# Designing a nanobody against a Yersinia GyrI-like protein

Target, a GyrI-like domain-containing protein from Yersinia (possibly a single domain of it): MKPKKILCSRKLVSGISVRTQNSEEFEPKTAKIGELWNTFFTRNLANNIPGRLADTPLVGVYSNYASDVNDYYDATAGVLVSGPNADFSCVVLHPGLYLVFEARGKMPEAIMEAWDGVWKYFEQHSEITRSYLSDYELYTGANEVQIYVGVED

Starting nanobody, numbered sequentially along its chain: QVQLQESGGGLVQAGGSLRLSCAVSGSINFVGSMDWYRQAPGKQRELVASLMFVGLADYADSVKGRFTITRDNAKNTVYLQMNSLKPEDTAVYYCHADIFPSFRNPDSDEYWGQGTQVTVSS

All structures and binding effects described here were predicted by computation, not measured in a laboratory.

## CDR1 and its neighbors

The first step paired F30L with D35Q and was predicted to weaken binding greatly. In the starting binder, F30 only grazed target G34, while D35 formed a salt bridge with target K106. The mutant could not be placed reliably on the target. Neutral glutamine cannot form a salt bridge, a plausible cost, although the smaller side chain at position 30 may also have mattered.

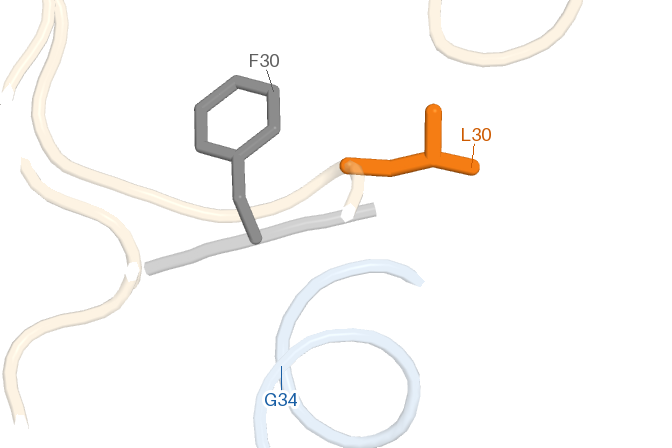
F30L beside target G34, with the old side chain in gray, the new one in orange and the target in blue. Throughout, dashed lines are the polar contacts of just the one model drawn; a bond that most other predictions lack is treated as absent in the text.

S50Y and F53L, both in CDR2, were expected to hurt. Binder S50 had made slight contact with target K106, and F53 had rested against target W37, P108 and Y139. The new binding mode was uncertain. Leucine may have covered that ring-rich patch less well, or tyrosine may have been too bulky at position 50.

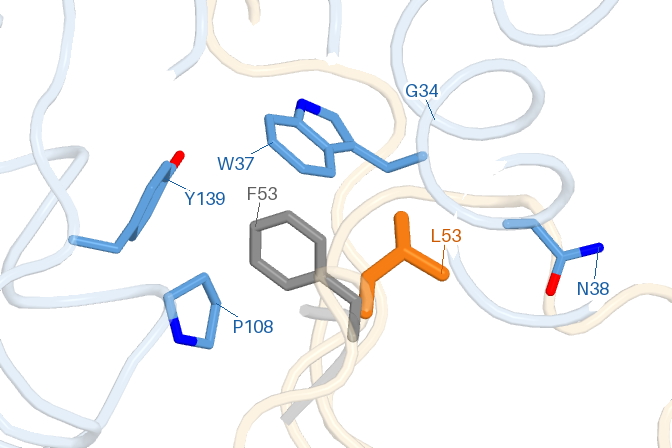
F53L with target G34, W37, N38, P108 and Y139.

G32L alone gave what was expected to be a much weaker binder. The glycine had just brushed target P108, and with leucine no dependable complex emerged. A residue with little contact can still matter: glycine takes minimal space and permits unusual backbone angles, and CDR1 may have needed either property.

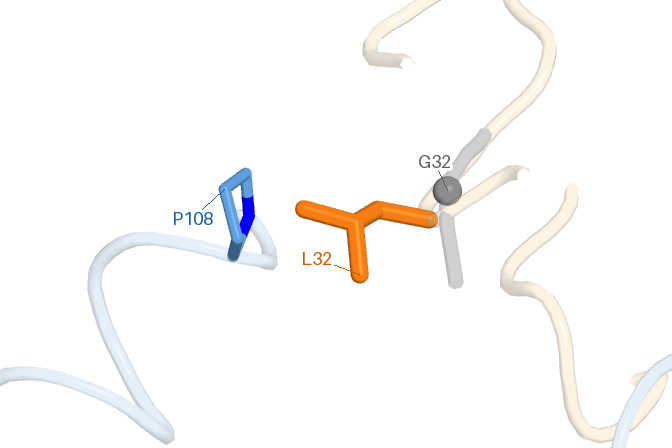
G32L next to target P108.

A large loss of binding was also predicted for V31Y with D98G. Binder V31 had lightly touched target P108, and D98 in CDR3 had sat near the like charge of target E109. Removing that repulsion might seem useful, but the mutant had no well-defined position on the target. Crowding by tyrosine or loosening of CDR3 by glycine could have outweighed any benefit.

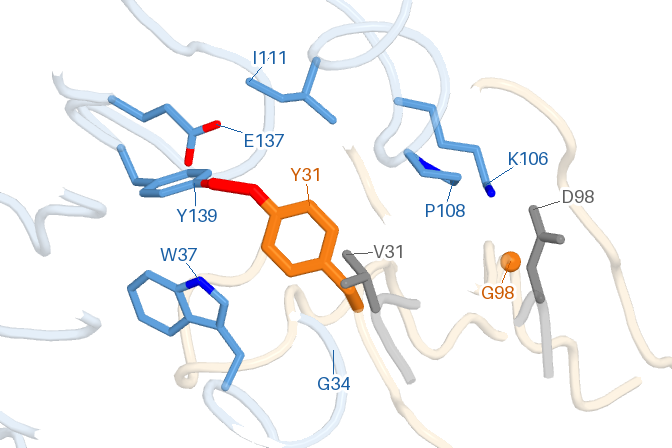
V31Y and D98G among target residues including W37, K106, P108 and Y139.

## The CDR2 and CDR3 loops

The next step, G55F with F100P, was expected to hurt badly. Binder G55 had skimmed target F41, while F100 had lain against target P108, E109 and M112. The resulting complex was too uncertain to interpret. Proline removes the aromatic ring and restricts the backbone, and phenylalanine adds bulk where there was none, so either could have been responsible.

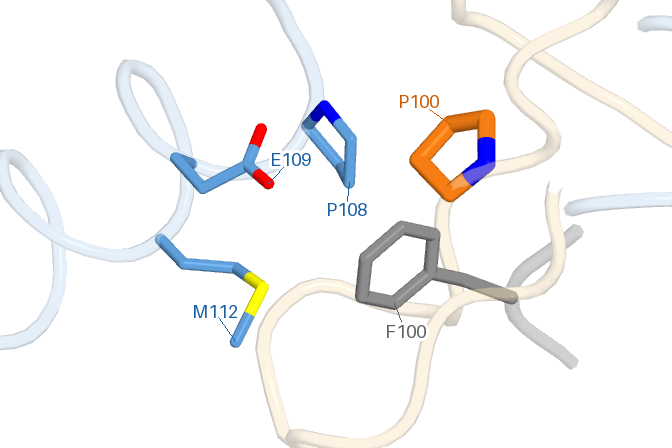
F100P with target P108, E109 and M112.

F103Y was predicted to strengthen binding. Binder F103 had nestled against target I33 and I111. Tyrosine kept the I33 contact, gave up I111 and formed a hydrogen bond to target E137, suggesting that this site could accommodate a polar tip on the ring. Nearby, binder S102 and R104 lost packing against target E25 and N22, respectively. This became the best design so far.

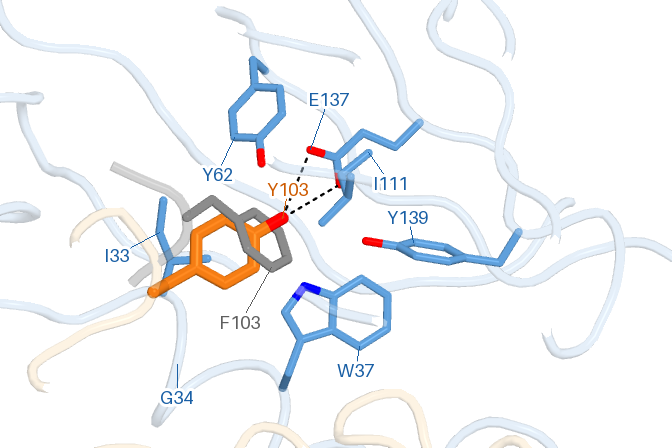
F103Y with target residues including I33, I111 and E137.

Adding S33E and R104N to that design was predicted to weaken binding sharply. Binder S33 had hydrogen-bonded to target K106, while R104 had leaned on target E25 and F26 and hydrogen-bonded to Y73. The mutant found no reliable placement. Asparagine lacks arginine's reach and charge, and glutamate, although complementary to lysine, may have fitted poorly so near the binder's own D35.

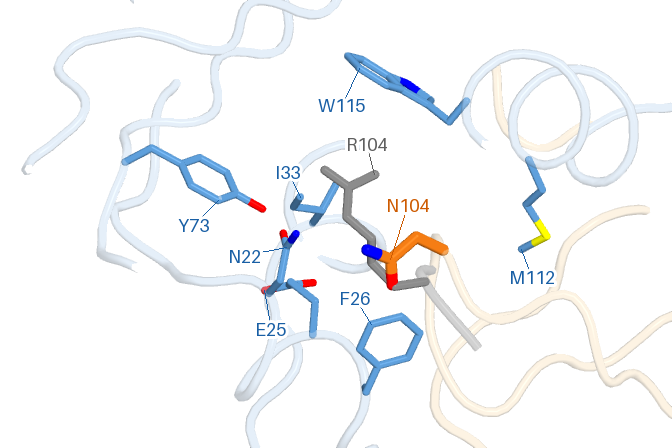
R104N with target residues including N22, E25, F26 and Y73.

F53V with L56V was expected to make a far weaker binder. In the best design so far, F53 contacted target W37, M107 and P108, and L56 contacted target A142. Once both were shortened, the binding mode was unresolved. Valine may simply have been too small to reach these nonpolar surfaces.

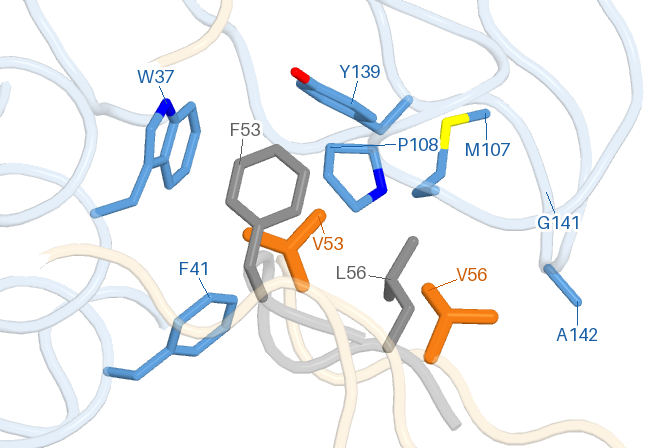
F53V and L56V with target residues including W37, M107, P108 and A142.

For F53Y together with P101K, the prediction was much stronger binding. Binder Y53 retained target W37 and P108, traded M107 for Y139, and hydrogen-bonded to Y139 as well. K101 lay against target P28, just as proline had, and binder V54 gained contact with target L58. The new hydrogen bond was the most visible change, but this step could not separate the two mutations. Both joined Y103 in the best design so far.

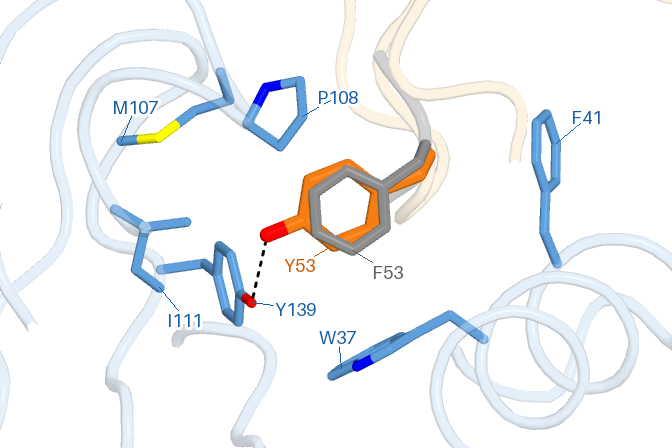
F53Y with target residues including W37, M107, P108 and Y139.

## Around the target's Y139

G55M and L56I together were expected to hurt. Binder M55 pressed against target F41, which glycine had hardly reached, and I56 added target M107 to the existing A142 contact. However, binder L51 lost F41, M52 shifted from A142 toward K106, and the Y53 hydrogen bond moved from Y139 to W37. Binder N29 also picked up target P28. The extra packing apparently came at the price of disturbing the rest of CDR2.

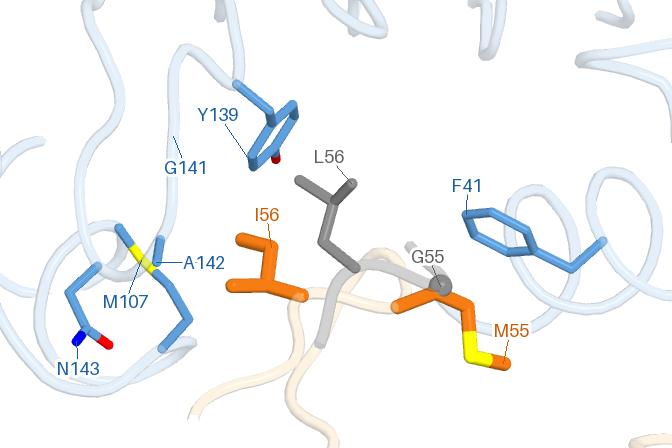
G55M and L56I with target residues including F41, M107 and A142.

Reverting both tyrosines, Y53F and Y103F, was predicted to leave binding about the same. Binder position 53 lost its hydrogen bond to target Y139, and position 103 lost those it had by then to E137 and Y139. Both rings kept their packing and gained target I111, perhaps in compensation, while binder N29 gained target P28.

The reversions were not kept, but they were informative. This variant differed from the start only by P101K, yet roughly matched a design predicted to bind far more strongly than the start. That pointed to P101K as a major contributor. The shared P28 contact did not explain why, though removing proline may have relaxed CDR3.

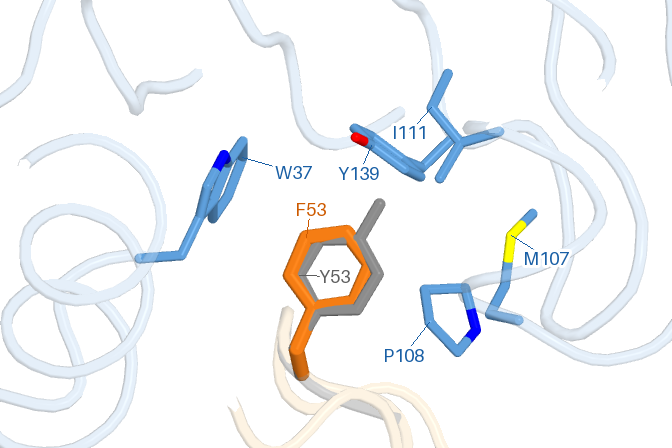
Y53F with target W37, M107, P108, I111 and Y139.

The step combining M52I with Y103F was expected to help. Binder I52 held on to target M107 and A142 but released Y139, and F103 again exchanged its hydrogen bonds for target I111. Binder L56 gained target L58 and G141, while D58 lost its packing on target A142. The more compact isoleucine may have let CDR2 settle differently, although it was never tried alone. The best design so far now carried I52, Y53 and K101, with phenylalanine restored at 103.

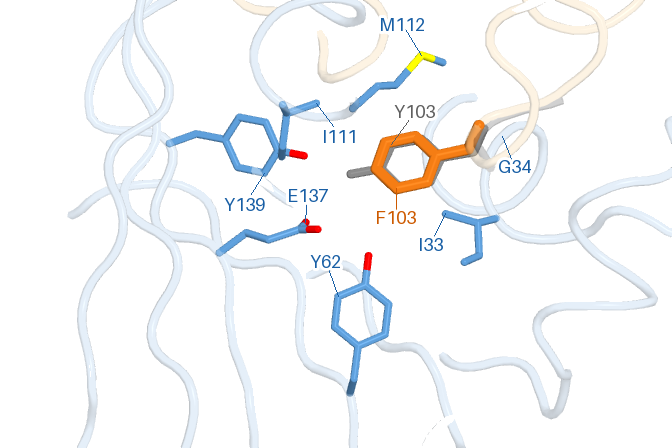
Y103F with target residues including I33, I111, E137 and Y139.

## Contacts near the target's P28, P108 and F41

K101Y with R104H was predicted to weaken binding severely. Binder Y101 touched target P28 as lysine had. H104 kept arginine's hydrogen bond to target N22 and its contact with E25, and it packed against N22 and F26, but it no longer reached Y73 or W119. The shorter reach may have been costly. Both mutations also removed positive charge near the target's acidic E25.

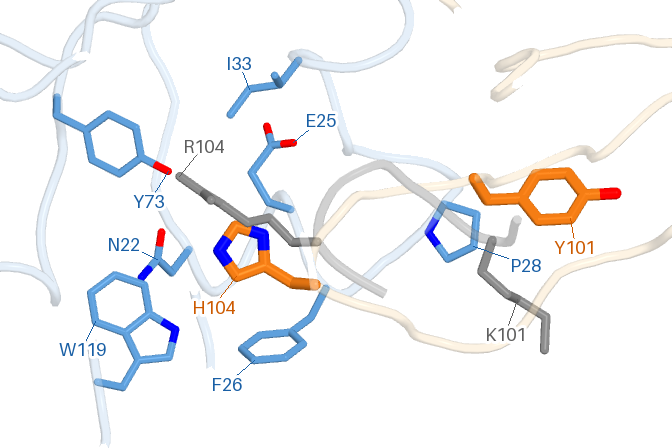
K101Y and R104H with target residues including N22, E25, P28, Y73 and W119.

G32S with Y53F was expected to yield a weaker binder. Glycine had only brushed target M107 and P108, whereas S32 sat against P108. Binder F53 lost both P108 and the hydrogen bond to Y139. Elsewhere, binder F30, F100 and R104 lost target P108, E109 and W119, respectively, although L56 gained Y139 and R104 gained Y62. Since F53 had been tolerated earlier, serine was the likelier culprit, perhaps nudging its neighbors off P108, but this was not isolated.

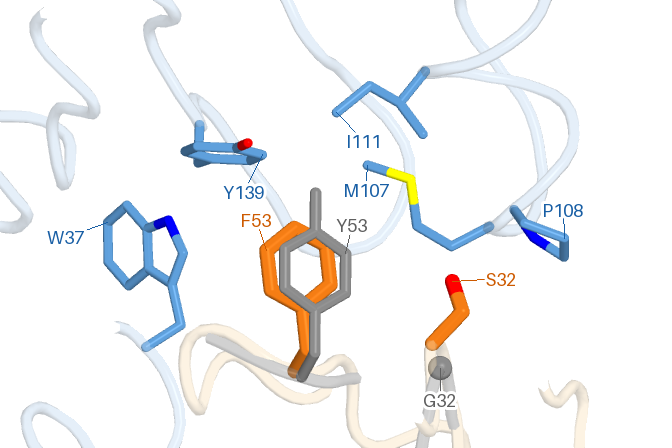
G32S and Y53F with target residues including W37, P108 and Y139.

On its own, G55T was expected to hurt greatly. Glycine had made only glancing contact with target F41, and the threonine variant could not be positioned with confidence. Every variant that replaced G55 had fared worse, suggesting that CDR2 relied on glycine's backbone freedom or small size.

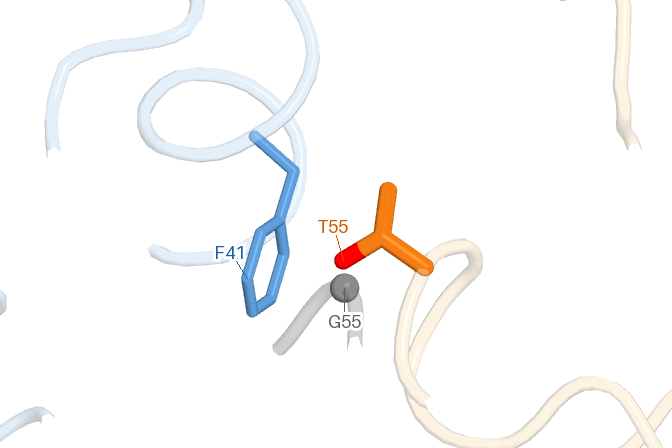
G55T beside target F41.

## What the target wants from a binder

The best design overall carried M52I, F53Y and P101K. It had a confidently modelled interface and was predicted to bind far more strongly than the starting nanobody.

Final sequence: QVQLQESGGGLVQAGGSLRLSCAVSGSINFVGSMDWYRQAPGKQRELVASLIYVGLADYADSVKGRFTITRDNAKNTVYLQMNSLKPEDTAVYYCHADIFKSFRNPDSDEYWGQGTQVTVSS

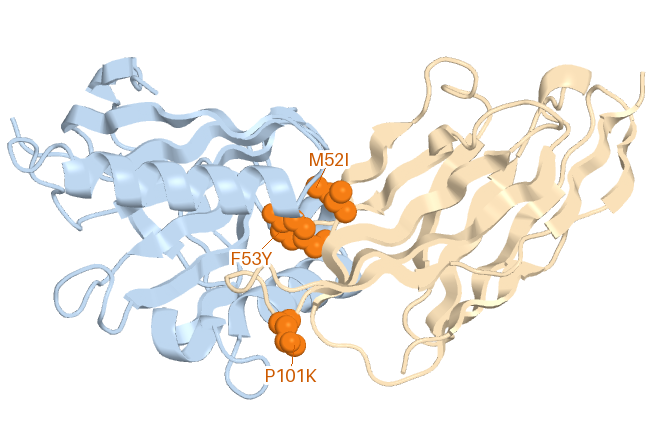
The final complex, with the target in pale blue, the binder in pale orange and side chains that differ from the start as orange spheres.

The predictions favored a nonpolar CDR2 surface, with an aromatic ring at binder position 53 against target W37, P108 and Y139, flanked by I52, V54 and L56. In CDR3, they favored rings at 100, against target P108 and M112, and at 103, against target I33. Either phenylalanine or tyrosine could serve at 53 and 103, with the hydroxyl's value appearing to depend on context.

Among polar residues, the predictions favored lysine over proline at 101. They also supported keeping D35 paired with target K106 and the long R104 reaching target N22, E25, Y73 and W119, although D35 and R104 were only ever changed alongside other residues.

The predictions argued against shrinking the aromatic residues, shortening R104 and, most directly, replacing G32 or G55. Those glycines made little contact with the target, yet every design that put a side chain on either was expected to bind more weakly.